User: The target is an archaeal HEAT repeat domain-containing protein.

Target sequence: MGMAIEIYDENNLRDLPEAQRFSMCERIIKNDSDESKRWDAVWLIGELAENRDPEDPMFIKSADLMEWVLKNDDNGVVKHEACYQIAGRNMRSKIPALVESALNDKSILTKHEAIESLGLMRAFDAIDLIRDAEIDPSIDVRETARFVIKRLQRLQNQGEYKPAEIL

Starting minibinder: MATEFFVDHLKFLIKILKSFEKKGNKSAAKKAYRKLRKHLLFQLEFAIEEGDIEEVPAIIEALPELEEIYEAIISK

Modelled complex:
């Protein structure tokens, strides 16, 4: 590299071509000690996955990186962002990773967000898989699980979308 | 008004945002606020589409509360 580029701000990262943007974000996610920078990088990986076909290589490797975050980052805020991005980009291959976080993560924040994310992405098959969250030691996790299981059961029973019946 | 779940959710968002007050980094606090606001807007869109009538007013009330906390941080 003939020139050092300072890429500490998420706007500067957005100006990079997609392949370079992914590479720099992955480097930050895996190596940077600053959780605020890791949070920004996780957010930008989610943007790279936006509006892509699930079979798109960029979508697949973005989803794999979200799973890597859940398995390897020790910061609850960075992990909660990975959960949010899995739901927001509908990364359905990572529903098992969300279930694992919902039940077993050390961070109450991450457990909360993993359960919420399963609800937001309509992960109906997760209902029975997250039952143990209803008896979690944390009341916050138990309340999240109760709400999300109830929401998923309701949505599962609706069948087709009917906007005129809402309200 | 707000369900117990949503009251707890807002508490998490406030806790995250307040953690940047102690770091003294206003740029990081601004970025955190923008992301947390988008999280709330995503939840609002979901609640409207799925007919979660109880959650819509709670999410709408949470937006100015999160903003007040953010503005207190950056005005320091």
């Amino acid at each position: 590299m003939g020139m050092a580029i300072e890429i500490y701000d998420e706007n500067n990262l957005r100006d990079l071509p997609e392949a370079q943007r992914f590479s720099m974000c992955e480097r930050i996610i895996k190596n940077d000690s600053d959780e605020s920078k890791r949070w920004d990088a996780v957010w930008l990986i989610g943007e790279l996955a936006e509006n892509r076909d699930p079979e798109d290589p960029m979508f697949i490797k973005s989803a794999d990186l979200m799973e890597w975050v859940l398995k390897n980052d020790d910061n609850g805020v960075v992990k909660h962002e990975a959960c949010y991005q899995i739901a927001g980009r509908n990364m359905r291959s990572k529903i098992p990773a969300l279930v694992e976080s919902a039940l077993n993560d050390k961070s109450i924040l991450t457990k909360h967000e993993a359960i919420e994310s399963l609800g937001l992405m309509r992960a109906f098959d997760a209902i029975d898989l997250i039952r143990d969250a209803e008896i979690d030691p944390s009341i916050d996790v138990r309340e999240t699980a109760r709400f999300v299981i109830k929401r998923l059961q309701r949505l599962q029973n609706q069948g087709e979308y009917k906007p005129a019946e809402i309200l | 008004m707000a369900t117990e779940f949503f009251v707890d959710h807002l508490k998490f968002l406030i806790k995250i945002l307040k953690s940047f007050e102690k770091k003294g980094n206003k740029s990081a606090a601004k970025k955190a606020y923008r992301k947390l606001r988008k999280h709330l807007l995503f939840q609002l869109e979901f609640a409207i589409e799925e007919g979660d009538i109880e959650e819509v007013p709670a999410i709408i009330e949470a937006l100015p509360e999160l903003e007040e906390i953010y503005e207190a941080i950056i005005s320091k």

All structures and effects on binding here are computed, with none measured in the lab.

What happens when the binder takes Lys23Tyr and Gln43Glu?

Expert: The pair is predicted to be very harmful, and the starting design remains the baseline. Originally, Lys23 forms a salt bridge with target Glu35, and Gln43 hydrogen-bonds to target Glu116. The candidate cannot be placed reliably on the target, so neither its new contacts nor the change responsible can be identified.

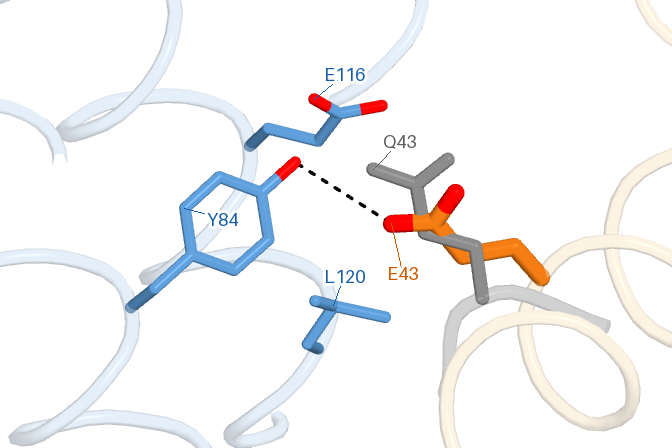
Gln43Glu near target Tyr84, Glu116 and Leu120, with the old side chain gray, the new one orange and target residues blue. In every panel, a dashed line is a polar contact in that particular model; some don't hold up in repeat predictions, and the text doesn't count them.

User: What about Ser19Phe, Glu49Tyr and Glu50Asp?

Expert: The modelled interface deteriorates sharply. Phe19 gains contact with target Glu35, while Tyr49 finds no lasting partner. The shorter Asp50 keeps the salt bridge to target Arg122 but loses Glu50's contacts with target Arg154 and Leu155. Binder His9 also loses its hydrogen bond to target Glu116. None of the changes is kept.

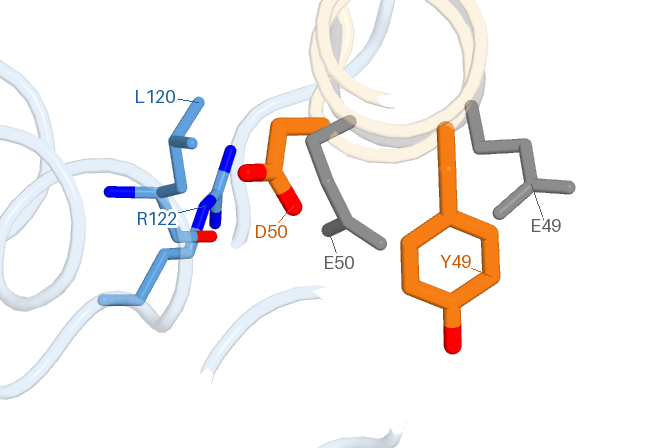
Glu50Asp and Glu49Tyr near target Leu120 and Arg122, with the old binder laid onto the new pose.

User: How do Gln43Glu and Phe46Ile fare together?

Expert: They are predicted to be helpful, and this candidate becomes the baseline. In the second helix, Glu43 trades a hydrogen bond to target Glu116 for contact with target Leu120, though it now sits near Glu116's like charge. Ile46 keeps the hydrophobic contact with Leu120 but leaves target Arg151, which forms a salt bridge with binder Glu50 in place of Asp52. The smaller side chain may allow a closer fit, but the credit cannot be divided.

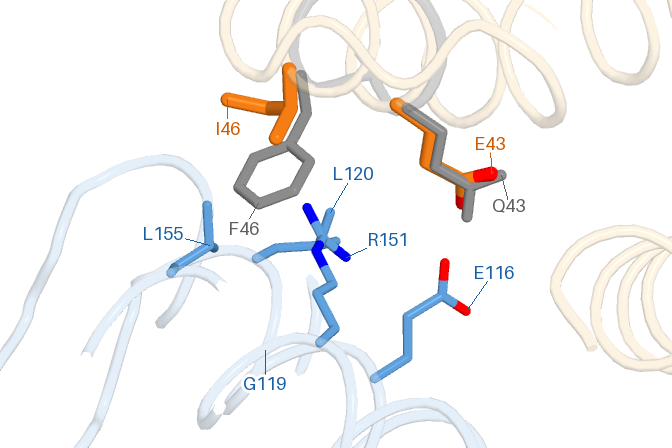
Phe46Ile and Gln43Glu beside target Glu116, Leu120 and Arg151.

User: And His39Asn with Glu50Asp?

Expert: Computed binding goes up, so both join the baseline. Asn39 gives up contact with target His80 but still lies against target Trp43 and Tyr84 and hydrogen-bonds to target Glu81. Asp50 keeps target Arg122 and Leu155 and gains a backbone hydrogen bond with target Arg154, while the salt bridge to target Arg151 passes back to binder Asp52. Binder Glu43 gains a hydrogen bond to Tyr84. Shorter side chains may let these polar groups line up better.

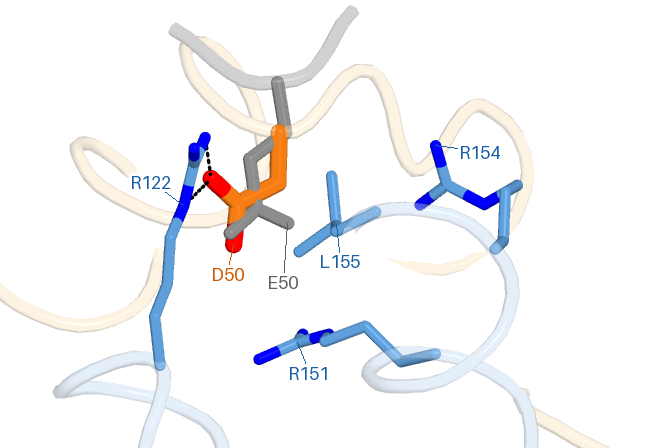
Glu50Asp among target Arg122, Arg151, Arg154 and Leu155.

User: What do Asp8Thr, Leu13Lys and Glu49Tyr do?

Expert: The modelled interface improves, and all three are carried forward. Asp8, in the first helix, faces the like charges of target Asp140 and Glu143. Neutral Thr8 still touches Asp140 and hydrogen-bonds to Glu143, plausibly relieving repulsion. Lys13 hydrogen-bonds to target Tyr84, where leucine had no consistent partner, and Tyr49 rests against target Arg122, which glutamate only grazed. Any of these could contribute.

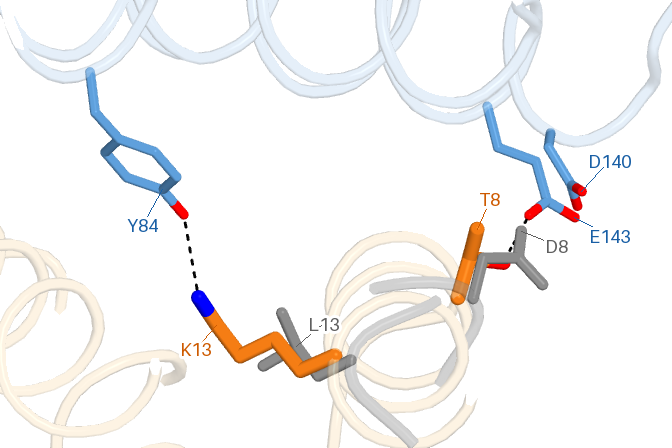
Asp8Thr and Leu13Lys with target Tyr84, Asp140 and Glu143.

User: What comes of Thr3Lys, Glu4Pro and Lys35Arg?

Expert: This set is predicted to be severely damaging and is dropped. Lys3 and Pro4 lose their predecessors' contacts with target Phe147 and Glu143. Arg35 keeps lysine's contacts with target Trp39, Trp43 and Asp40 and adds a salt bridge to target Glu10, but approaches the positive target Arg14. Binder His9 and Lys13 lose their hydrogen bonds to target Tyr84, and binder Ile16 leaves Trp39, suggesting that the first helix shifts.

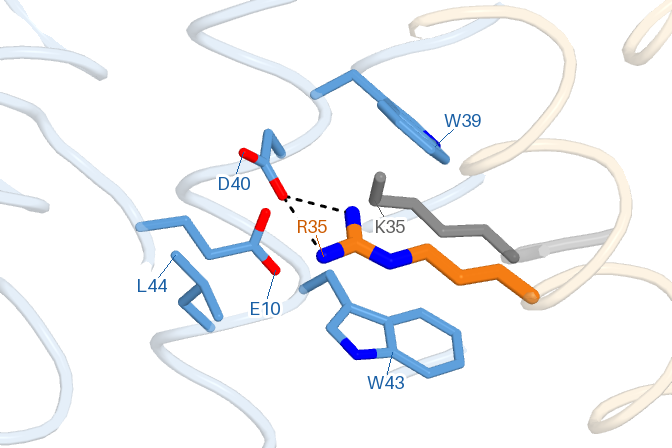
Lys35Arg near target Glu10, Trp39, Asp40 and Trp43.

User: Suppose Lys35Arg comes with His9Glu.

Expert: Computed binding goes down steeply, leaving the baseline in place. Glu9 preserves histidine's hydrogen bonds to target Tyr84 and His112 but puts a negative charge beside target Glu113 and Glu116, a likely source of repulsion. Arg35 again reaches target Glu10 and Arg14, while binder Ile16 and Leu36 lose contact with target Trp39.

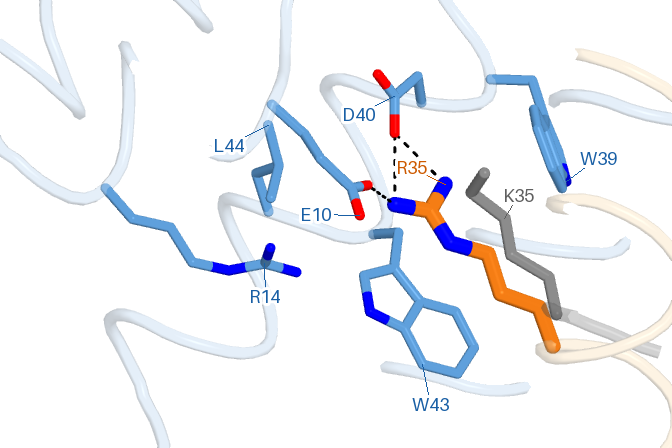
Lys35Arg with target Glu10, Arg14, Trp39, Asp40 and Trp43.

User: How about Lys23Tyr with Lys35Arg?

Expert: The combination is predicted to be harmful and is not kept. Tyr23 replaces the salt bridge to target Glu35 with a hydrogen bond and touches target Ser36. Arg35 adds its bridge to target Glu10, but the first helix again loses its hydrogen bonds to target Tyr84 and the contact between Ile16 and target Trp39. The gains apparently do not cover these losses.

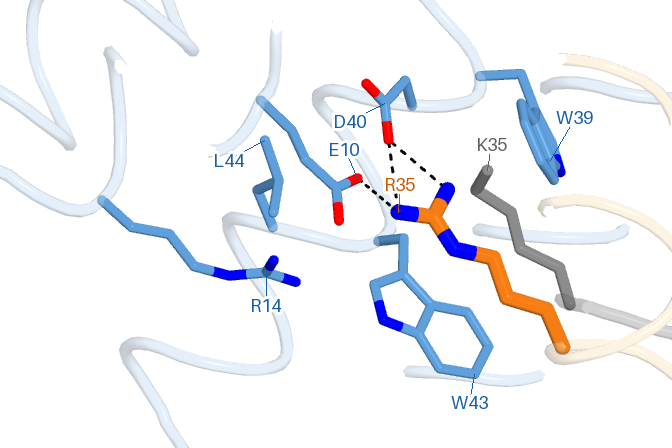
Lys35Arg beside target Glu10, Arg14, Trp39, Asp40 and Trp43.

User: What is the effect of Ser19Phe, Lys35Arg and Glu55Asn?

Expert: The modelled interface deteriorates, so the baseline stands. Unlike serine, Phe19 meets target Glu35 and Val77, and Asn55 in the third helix retains contact with target Phe147. Arg35 reaches target Glu10, accompanied by the same first-helix losses at target Tyr84 and Trp39.

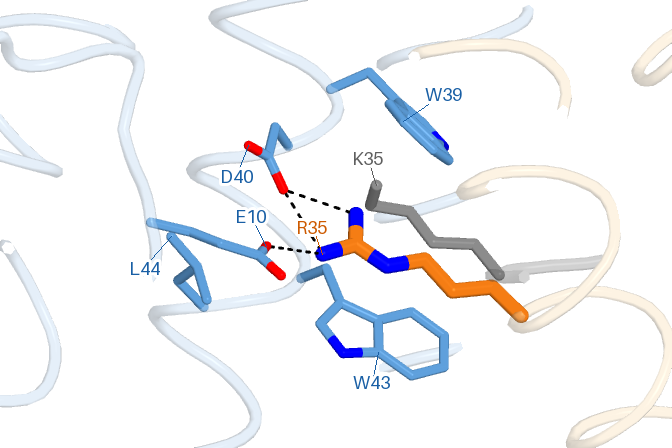
Lys35Arg and target Glu10, Trp39, Asp40 and Trp43.

User: And Lys35Arg paired with Ala62Val?

Expert: These are predicted to be highly damaging and are discarded. Neither alanine nor valine at 62 makes lasting contact with the target, so any effect there is probably indirect. Arg35 bridges target Glu10 and Asp40, but binder Phe5 loses target His112 and Glu116, and binder His9 loses target Tyr84.

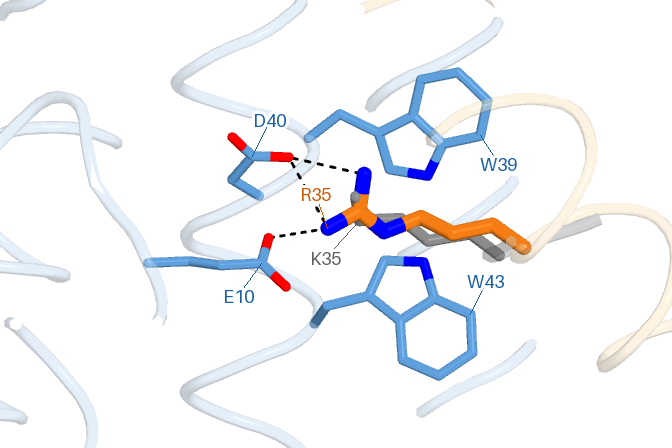
Lys35Arg against target Glu10, Trp39, Asp40 and Trp43.

User: What happens with Lys31Arg, Phe42Ile and Glu55Asp?

Expert: Computed binding goes down a long way, and the baseline is unchanged. Arg31 keeps the salt bridge to target Asp40 and adds contacts with target Tyr8 and Ser36. However, Ile42 loses the phenyl ring's fit against target Tyr84, Gly88 and Leu120, and Asp55 only brushes target Phe147. The lost ring is a plausible main cause, though it is not changed alone.

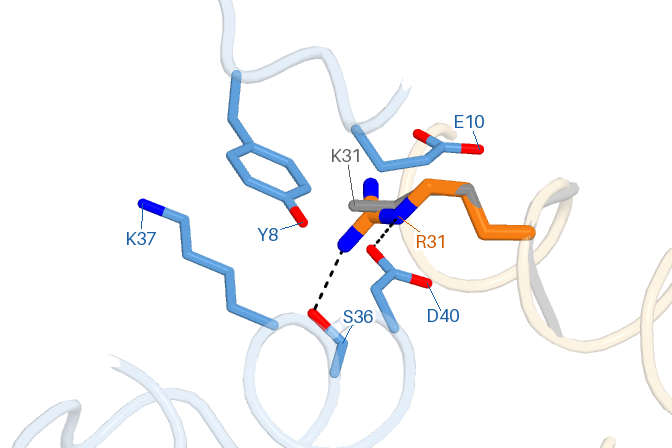
Lys31Arg near target Tyr8, Ser36 and Asp40.

User: How does Ser19Phe do alongside Lys23Tyr?

Expert: The prediction is that they are very harmful, so neither is adopted. Phe19 touches target Glu35, but Tyr23 loses lysine's salt bridge to it and finds no replacement. Farther away, binder Asp50 and Asp52 lose contacts with target Arg151. An aromatic contact seems a poor substitute for the charge pair.

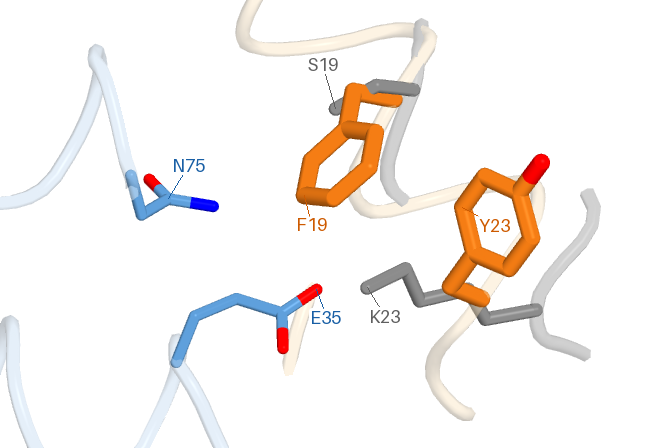
Lys23Tyr and Ser19Phe near target Glu35 and Asn75.

User: What about Phe5Leu, Lys38Arg and Phe42Leu?

Expert: The modelled interface deteriorates greatly, and the candidate is set aside. Phe5 spans target His112, Glu116, Thr144 and Phe147, whereas Leu5 reaches only Phe147. Leu42 just skims target Tyr84 and Gly88 and loses target Leu120. Arg38 lies against target Trp43 as lysine did. Leucine appears too small for either aromatic site.

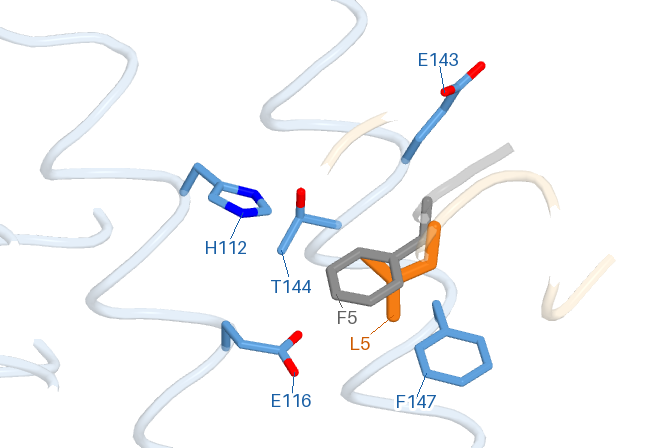
Phe5Leu with target His112, Glu116, Thr144 and Phe147.

User: What if Lys35Arg is combined with Leu44Ala?

Expert: Computed binding goes down, and the baseline holds. Position 44 has no regular target partner before or after, though alanine could loosen the binder's own core. Arg35 again sits near target Glu10 and Arg14, with the first helix losing contacts at target Tyr84 and Trp39.

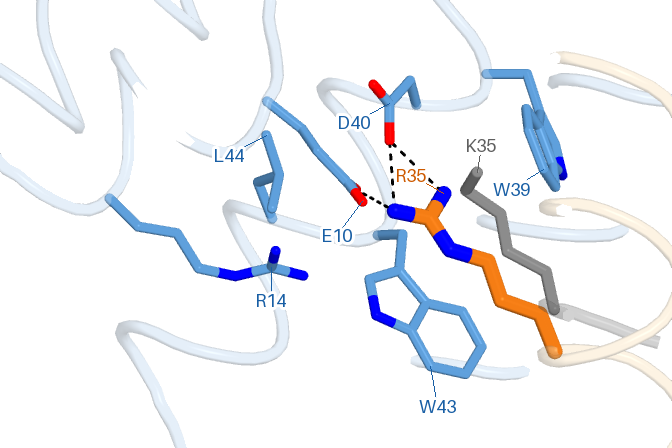
Lys35Arg among target Glu10, Arg14, Trp39, Asp40 and Trp43.

User: And Phe5Leu, Lys23Glu and Tyr49Leu?

Expert: They are predicted to be damaging and are left out. Leu5 again retains only target Phe147. Glu23 reverses the charge that paired with target Glu35 and loses that contact, while Leu49 scarcely reaches target Arg122, where tyrosine rested. Each change gives something up, so the cost may be shared.

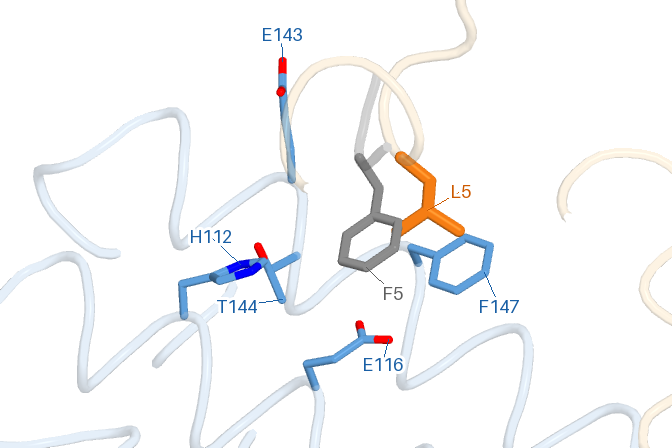
Phe5Leu beside target His112, Glu116, Thr144 and Phe147.

User: What do Ala2Asn and Lys35Arg give?

Expert: The modelled interface deteriorates, and both are rejected. Position 2 has no persistent target contact either way. Arg35 here keeps to lysine's partners, target Trp39, Asp40 and Trp43. Binder Asn39 loses Trp43 and binder Asp52 loosens against target Arg151, but the contacts offer no clear explanation.

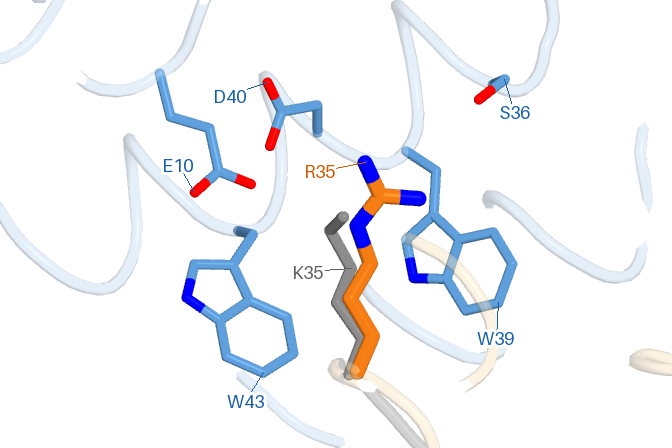
Lys35Arg near target Glu10, Ser36, Trp39, Asp40 and Trp43.

User: How do Phe5Tyr, Phe12Leu and Ala32Ile fare?

Expert: Computed binding goes down markedly, so the baseline stays. Tyr5 keeps the ring's contacts and adds a hydrogen bond to target Glu116, and Ile32 touches target Trp39 as alanine did. Leu12 retains target Leu109 and His112 but loses target Ile108 and Asp140. That thinner coverage is the most visible loss, although crowding from the larger residues cannot be excluded.

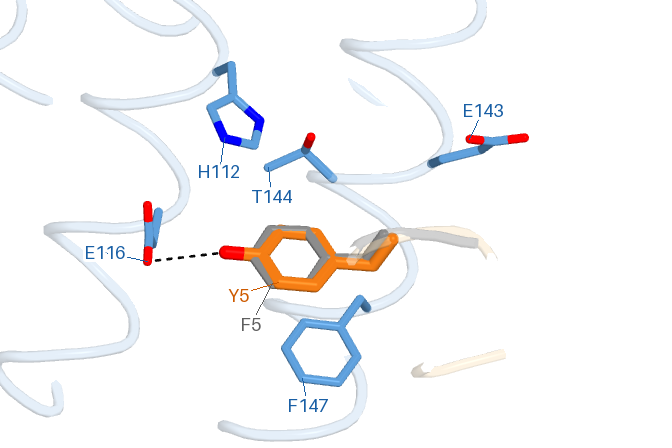
Phe5Tyr with target His112, Glu116, Thr144 and Phe147.

User: What about Phe12His and Ile46Glu?

Expert: They are predicted to be extremely harmful and are not retained. In the baseline, Phe12 lies against target Ile108, Leu109, His112 and Asp140, and Ile46 against target Leu120. The candidate has no dependable bound arrangement to inspect, but polar side chains plausibly suit these largely hydrophobic spots poorly.

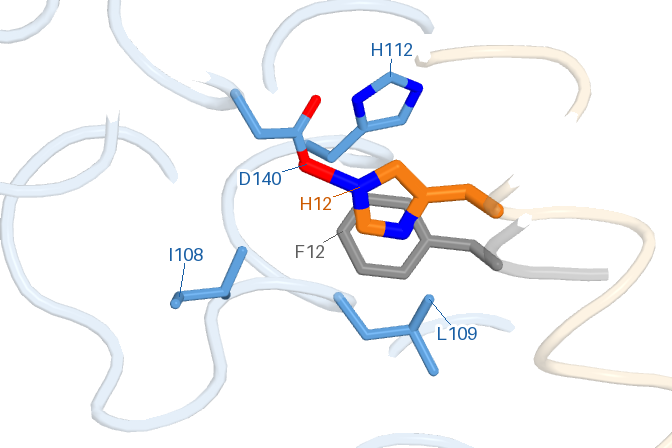
Phe12His near target Ile108, Leu109, His112 and Asp140.

User: Which design comes out best overall?

Expert: It is the baseline carrying Asp8Thr, Leu13Lys, His39Asn, Gln43Glu, Phe46Ile, Glu49Tyr and Glu50Asp. Its predicted binding is far better than the starting design's, and its interface is modelled with confidence.

Final sequence: MATEFFVTHLKFKIKILKSFEKKGNKSAAKKAYRKLRKNLLFELEIAIYDGDIEEVPAIIEALPELEEIYEAIISK

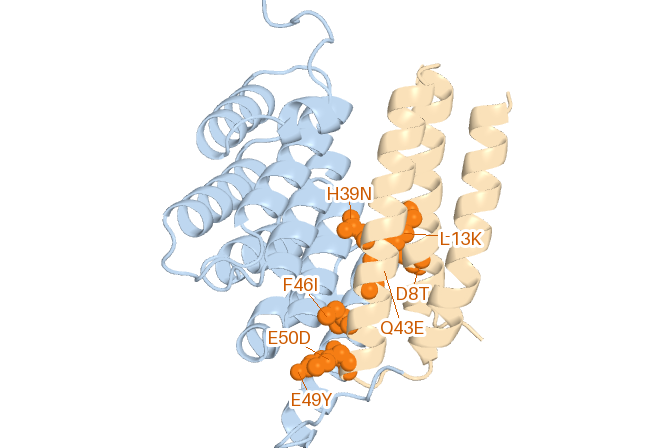
The final complex, with the target pale blue, the binder pale orange and side chains that differ from the start as orange spheres.

User: What does this target want from a binder?

Expert: The predictions favor hydrophobic anchors on the first two helices: aromatic rings at binder positions 5, 12 and 42, Ile16 against target Trp39, Val77, His80 and Leu109, and a compact Ile46 against target Leu120.

Around these, they favor matched polar groups. Binder Lys23 pairs with target Glu35, Lys31 and Lys35 with target Asp40, and Asp50 and Asp52 with the target's Arg122, Arg151 and Arg154 patch, with Tyr49 resting on Arg122. Neutral Thr8 suits the target's acidic Asp140 and Glu143. Binder His9, Lys13 and Glu43 hydrogen-bond to target Tyr84, and Asn39 to target Glu81.

The predictions argue against shrinking the aromatic anchors, making positions 12 and 46 polar, placing an acid at 9, adding phenylalanine at 19 or replacing Lys23. Arginine at 35 also accompanies lower computed binding every time, despite often adding a salt bridge. Because all these changes come in combinations, the evidence for any single position remains an inference.